# Minibinder design review: a Pseudomonas thioredoxin family protein

The target is a thioredoxin family protein from Pseudomonas.

Target sequence: MGIASMTYSDLEDYEAQLKKYAAAIVLFTHPDCPGCVGLDERFETIAKQYAGPVTALIVNTDRNPRVPSVSGTPATLVYQFGKVQEQLVGRPLDADAFFSDLFEDYSSREITAPV

Starting binder: GPVRIRFFFYGEEEGEEVEVALEAKDPEDAAELLRAAREGDKEAAIEVLYRIYEKRREAGEEEEELSEEELEERVRRYADIIAEMKDEGMFFWQ

The two are predicted to dock like this:
Amino acid sequence: MGIASMTYSDLEDYEAQLKKYAAAIVLFTHPDCPGCVGLDERFETIAKQYAGPVTALIVNTDRNPRVPSVSGTPATLVYQFGKVQEQLVGRPLDADAFFSDLFEDYSSREITAPV
Amino acid sequence: GPVRIRFFFYGEEEGEEVEVALEAKDPEDAAELLRAAREGDKEAAIEVLYRIYEKRREAGEEEEELSEEELEERVRRYADIIAEMKDEGMFFWQ
């Protein structure tokens, strides 16, 4: 299954965990975030269709230490071997289309590990 | 290295989605822009946006040829969007 709640003890742990994945898409959420309502469910639903090549992770910012490069939720970050590729800030209008395109894009890419 | 940042914002008309997509050559500029969004600081966003565009132009990587007037309009429009992100159903990490 390609979806998991992510927990980490500090920024170093967060970064170390992400280095293990060729491609990871991380959704940052918070229970008091109006734009996050239902977004995690859409993310999980789409992520399950892409089992294997892209790792899907959810970070609850209420339960994890701050990642300095992330200012708020909802936010979607894309990593390749721990290197950030994109940060998408805010709630997309059509979440299903947005996540589908994102997972498809990073599922089909040739990914070169850092030298 | 460079960081792609995309802000999703809803326009004034129902169903309209406005995307501000930027590539910041310096990660510090990206961080300052995100801070402006968190604080709703339009003037800070304007300053950072001009700096981002100037650095891209100096590197020869700017995709568009914008007149001074077109750039000012672009920057002010983007700054409005970025400064309003705090009111668009977001929750900012304190």

All structures and binding effects here are computed predictions, and none has been tested by experiment.

## The binder's strands and first helix

Trial 1 makes E17P in binder strand 2, where the glutamate rests against target L93 and hydrogen bonds to its backbone. Following E17P, the binder is predicted to bind about as tightly as the starting design, which remains the current lead. Proline keeps only the packing, so that hydrogen bond seems dispensable.

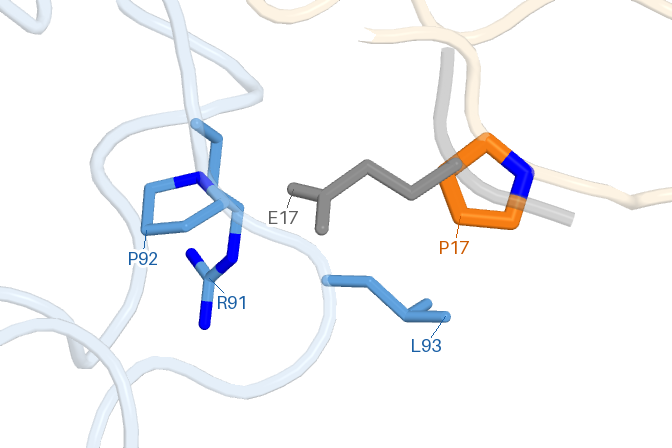
E17P beside target R91, P92 and L93, with the old side chain gray, the new one orange and target residues blue. Here and below, any dashes link polar atoms that lie close in one sampled model; some don't hold up in repeat predictions, and the text doesn't count them.

Trial 2 is F8L/R38V. Binder F8, in strand 1, contacts target L88, R91, P92 and F98, while R38, in helix 1, sits near the like charge of target R66. The change is predicted to be roughly neutral and is not kept. Leucine loses target F98, and valine removes the charge pairing, so a loss and a gain may cancel.

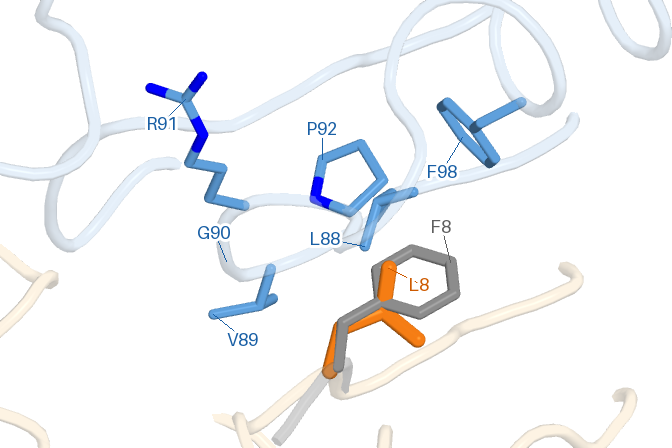
F8L with target L88 through P92 and F98.

## The C-terminal loop and first helix

Trial 3, F92D, replaces a ring in the binder's C-terminal loop that leans on target S71. The modeled complex suggests little change in binding, and F92 stays. Aspartate only grazes target S71 and G72, implying that the ring contributes little.

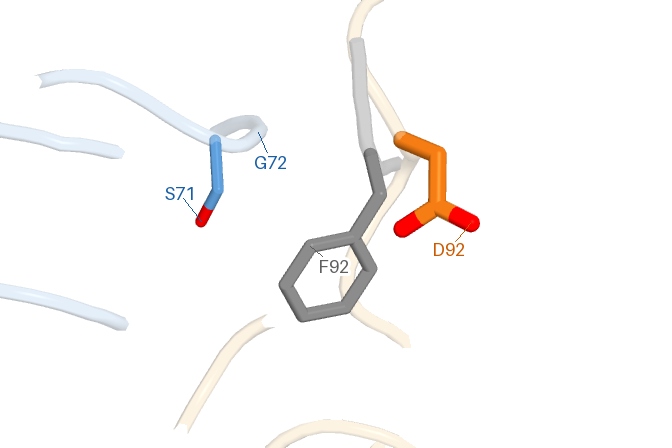
F92D near target S71 and G72.

Trial 4 is A31E/F91H. Binder A31, in helix 1, has no steady target contact; F91 lies against target H30, D32 and C33 and bonds through its backbone to target T73. The variant is predicted to bind far more strongly and becomes the current lead. Histidine keeps those contacts, and E31 makes no steady ones. Elsewhere, binder F8 gains a backbone hydrogen bond with target R91, and binder E19 takes over from E17 in bonding to target L93. The strands may be better seated, though this trial cannot credit either mutation alone.

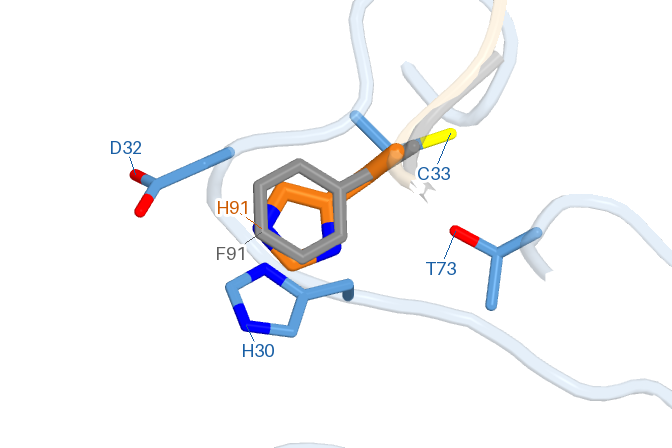
F91H with target H30, D32, C33 and T73.

## The strands along target V89 to L93

Trial 5 is F7V/E19W. Binder F7 covers target V89, and E19 touches target L93 and bonds to its backbone. What the pair produces is far weaker predicted binding, and it is dropped. Valine hardly reaches V89, while tryptophan meets target P92 and L93 without the hydrogen bond. The bond from binder F8 to target R91 also goes; any of these losses could matter.

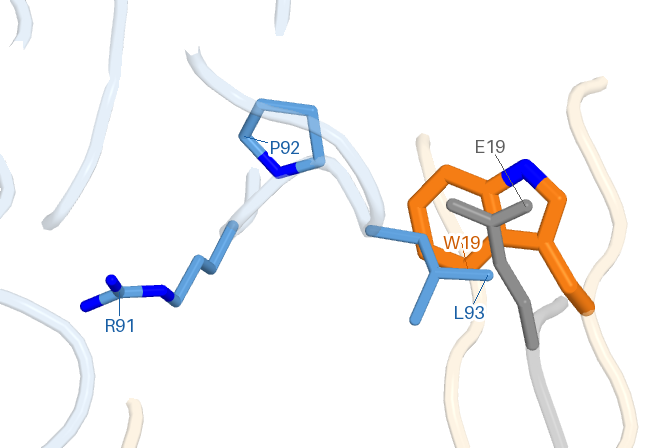
E19W beside target R91, P92 and L93.

Trial 6, F9Y, alters a strand 1 ring that touches target V89. Once it is made, the modeled interaction is severely undermined, so F9 stays. Tyrosine has no steady target contact, and the bonds from binder F8 to target R91 and binder E19 to target L93 vanish. The added hydroxyl may fit poorly and displace the strand.

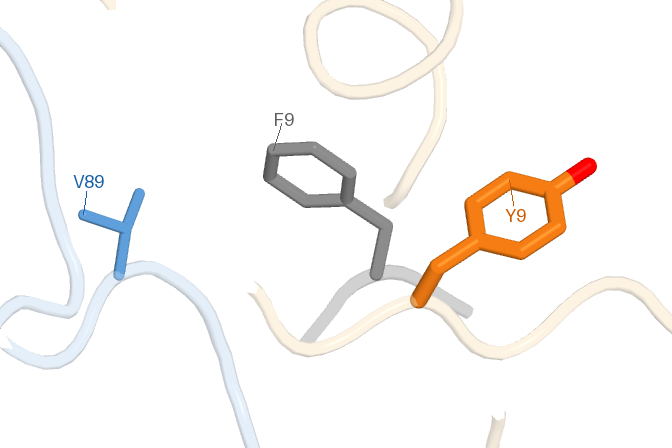
F9Y near target V89.

Trial 7, E19V/F92Y, changes the glutamate bonded to target L93 and a ring that now just brushes target S71 and G72. Following these mutations, the binder is expected to bind less tightly, and neither is kept. Tyrosine settles against S71, but valine loses L93. Since binder position 92 tolerated aspartate earlier, E19V is the likelier cause.

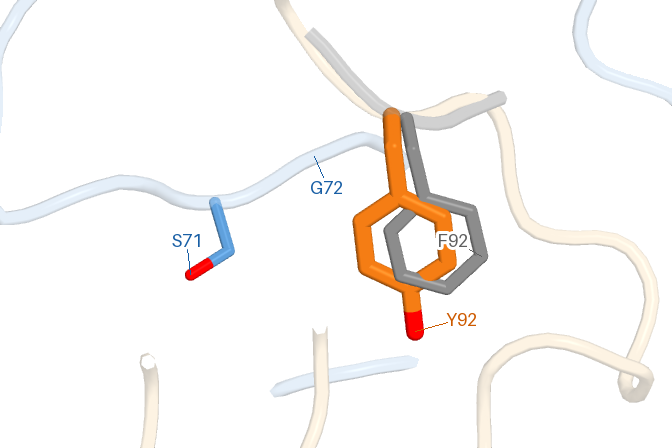
F92Y near target S71 and G72.

## The contacts at target H30 and L93

Trial 8, H91E, replaces the histidine lying against target H30, D32 and C33. The change is predicted to hurt binding greatly and is discarded. Glutamate keeps the backbone bonds to target T73 but loses D32, plausibly because the two acids repel.

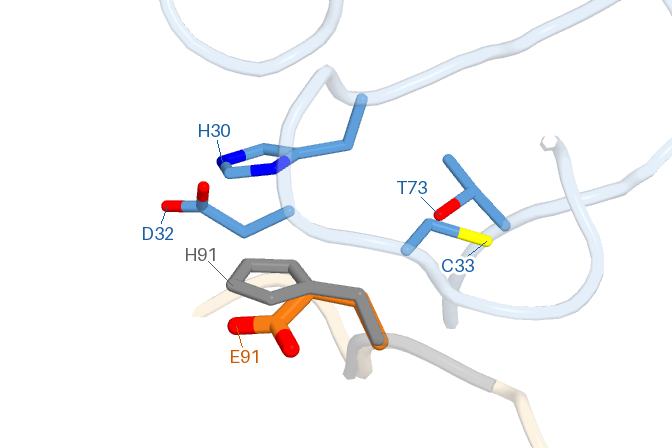
H91E with target H30, D32, C33 and T73.

Trial 9 makes E19I alone, at the glutamate that engages target L93. The modeled complex suggests much looser binding, so E19 stays. Isoleucine makes no steady contact, and binder F8 loses its bond to target R91, although binder Y10 gains bonds to the backbone of target R91 and P92. Every replacement at position 19 removes the side-chain bond to L93, which may help hold the strands in place.

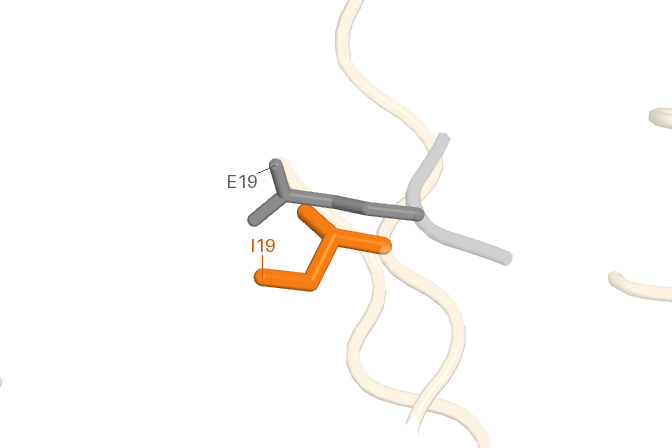
E19I, with the old binder laid onto the new pose and no target residue close enough to draw.

Trial 10, H91M, puts a flexible, nonpolar chain where histidine meets target H30, D32 and C33. The variant is predicted to bind far less strongly and is not kept. Methionine touches all three, but one bond to target T73 is lost, as is binder F8's bond to target R91. Merely filling the site appears insufficient.

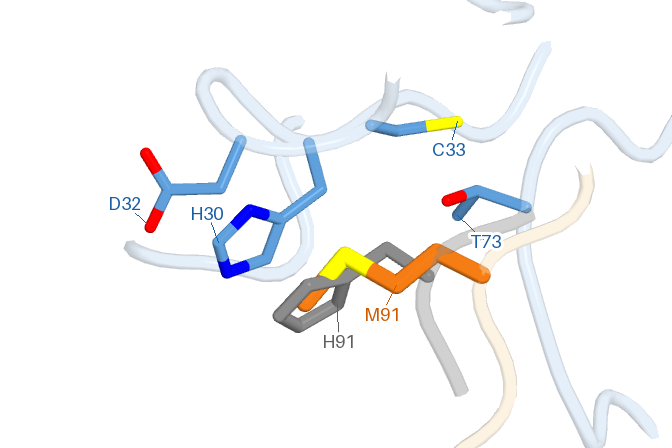
H91M with target H30, D32, C33 and T73.

Trial 11 is R4Q/H91N. Binder R4, in strand 1, pairs its backbone with target Q85 and Q87 and touches E86; binder H91 contacts target H30, D32 and C33. What this produces is much weaker computed binding, and the current lead stands. Glutamine retains only the Q87 bond, and asparagine loses D32, so either could be responsible.

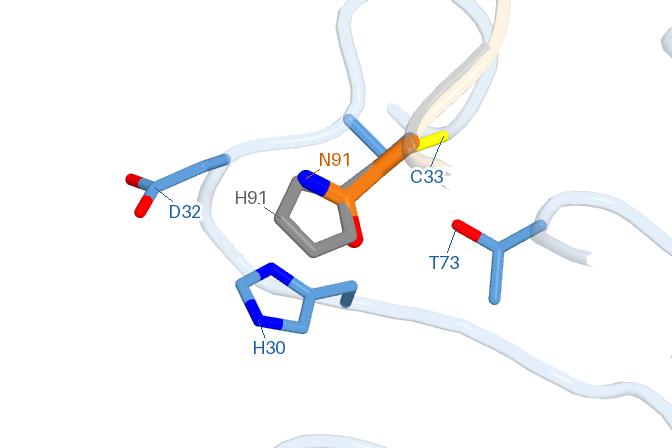
H91N, from R4Q/H91N, with target H30, D32, C33 and T73.

Trial 12 makes H91N alone, at the same target patch. Once it is made, the predicted interaction is again badly undermined, and H91 stays. The drop therefore does not require R4Q. Asparagine keeps the bonds to target T73 but misses D32, suggesting that a small polar group cannot substitute for the ring.

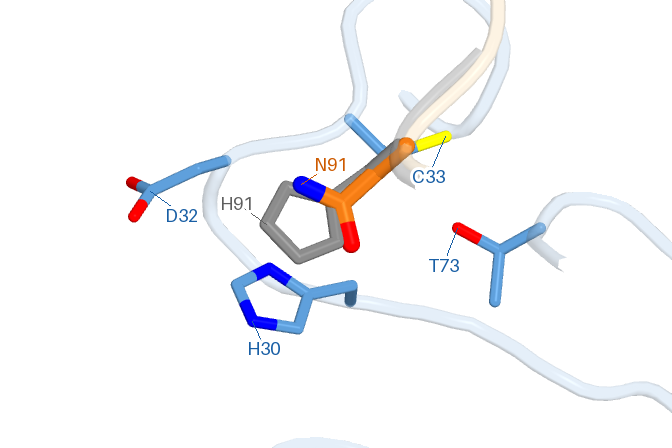
H91N alone with target H30, D32, C33 and T73.

Trial 13, H91F, restores the original residue against target H30, D32 and C33 while retaining binder E31. Following this reversion, the binder is predicted to bind far less tightly, so histidine is kept and is shown to matter to trial 4's gain. Phenylalanine makes the same local contacts, which leaves the difference unexplained there, though binder F8 loses its bond to target R91. A compact, polar ring may suit this site best.

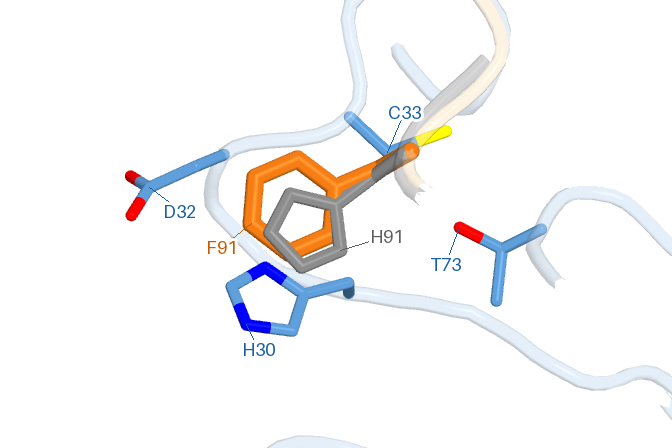
H91F with target H30, D32, C33 and T73.

## The two ends of the binder chain

Trial 14 is V3F/I5T. Binder V3, just before strand 1, touches target V84 and E86, and I5 skims target Q87. The change is predicted to be about neutral and is not adopted. Phenylalanine adds target Q87 and threonine stays peripheral, while binder R4 loses target Q85 and E86, perhaps offsetting any benefit.

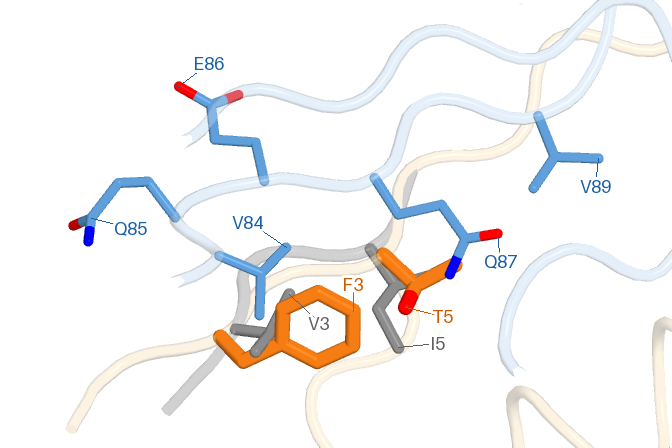
V3F/I5T along target V84 through Q87 and V89.

Trial 15, Q94P, changes the binder's terminal residue, which lightly touches target R66. The modeled complex suggests essentially unchanged binding, and Q94 stays. Proline's backbone gains a hydrogen bond to R66, apparently worth little at the chain end.

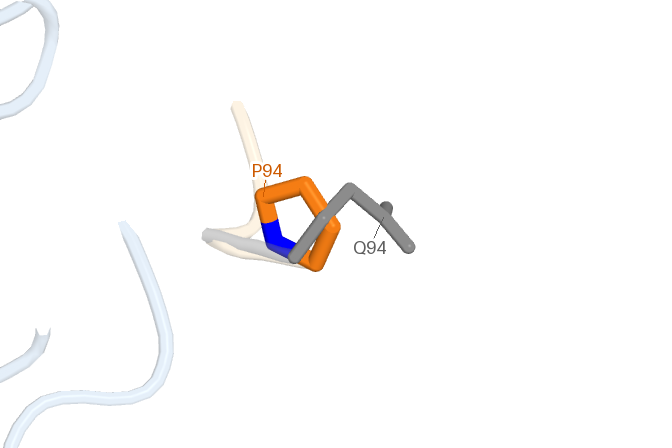
Q94P, with no target residue close enough to draw.

Trial 16 is W93H. The binder's tryptophan spreads across target F28, T61, P65, R66, V67 and V70, with hydrogen bonds to T61, R66 and S71. The variant is predicted to bind more strongly and becomes the current lead. Histidine touches only target R66 and S71, keeping the backbone bond to S71. Meanwhile binder H91 gains a hydrogen bond to target H30 and loses one to T73, binder M90 reaches target G90, and binder F92 settles on target G72. The smaller ring may let the whole loop fit better.

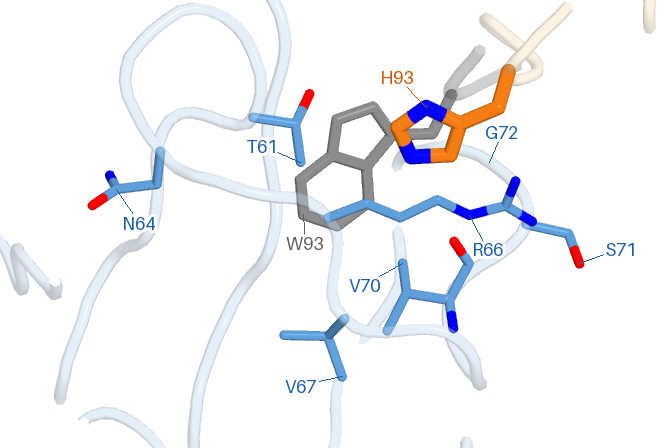
W93H among target T61, N64, R66, V67, V70, S71 and G72.

Trial 17, M90Q, replaces a loop methionine nestled against target T73, V89 and G90. What it produces is far weaker predicted binding, so M90 stays. Glutamine bonds to the backbone of target T73, P74 and G90 but gives up packing against V89 and G90. The bonds from binder H91 to target H30 and binder F8 to target R91 also disappear. The new bonds probably cannot repay the cost of burying an amide.

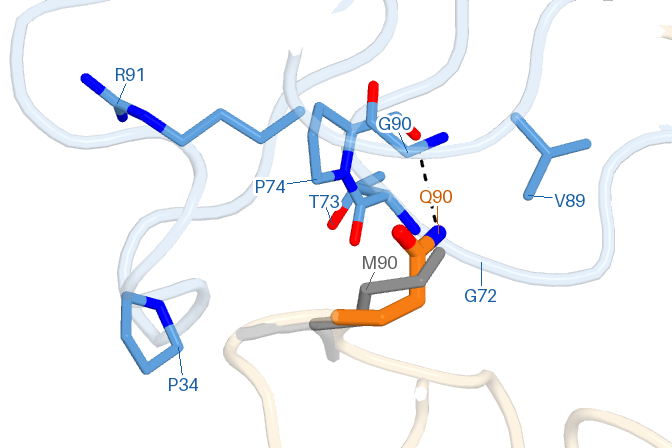
M90Q among target P34, G72 through P74 and V89 through R91.

## The whole interface

The best design is trial 16's, which carries A31E/F91H/W93H. It is predicted to bind far better than the start, with a confidently modeled interface.

Final binder: GPVRIRFFFYGEEEGEEVEVALEAKDPEDAEELLRAAREGDKEAAIEVLYRIYEKRREAGEEEEELSEEELEERVRRYADIIAEMKDEGMHFHQ

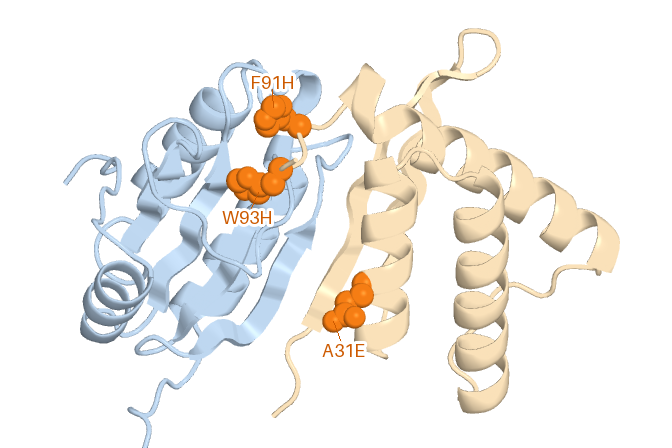
The final complex, with the target pale blue, the binder pale orange and side chains that differ from the start as orange spheres.

The predictions favor a binder that holds two regions. In the first, binder R4, R6 and F8 pair their backbones with target Q85, Q87, V89 and R91, and R6 forms a salt bridge with target E86. Phenylalanine is favored at binder position 9, possibly also at 7, and glutamate at 19, where it can bond to target L93. The bond from binder F8 to target R91 is missing in most variants with weaker predicted binding, though not all.

In the second, the binder's C-terminal loop does best with nonpolar methionine at 90, histidine at 91 beside target H30, D32 and C33, and histidine over tryptophan at 93. Binder positions 3, 5, 17, 92 and 94 look more tolerant, on limited evidence. The predictions argue against tyrosine at 9, hydrophobic residues at 19, glutamine at 90 and every tested alternative to histidine at 91. They favor keeping both regions seated over adding contacts at any one residue.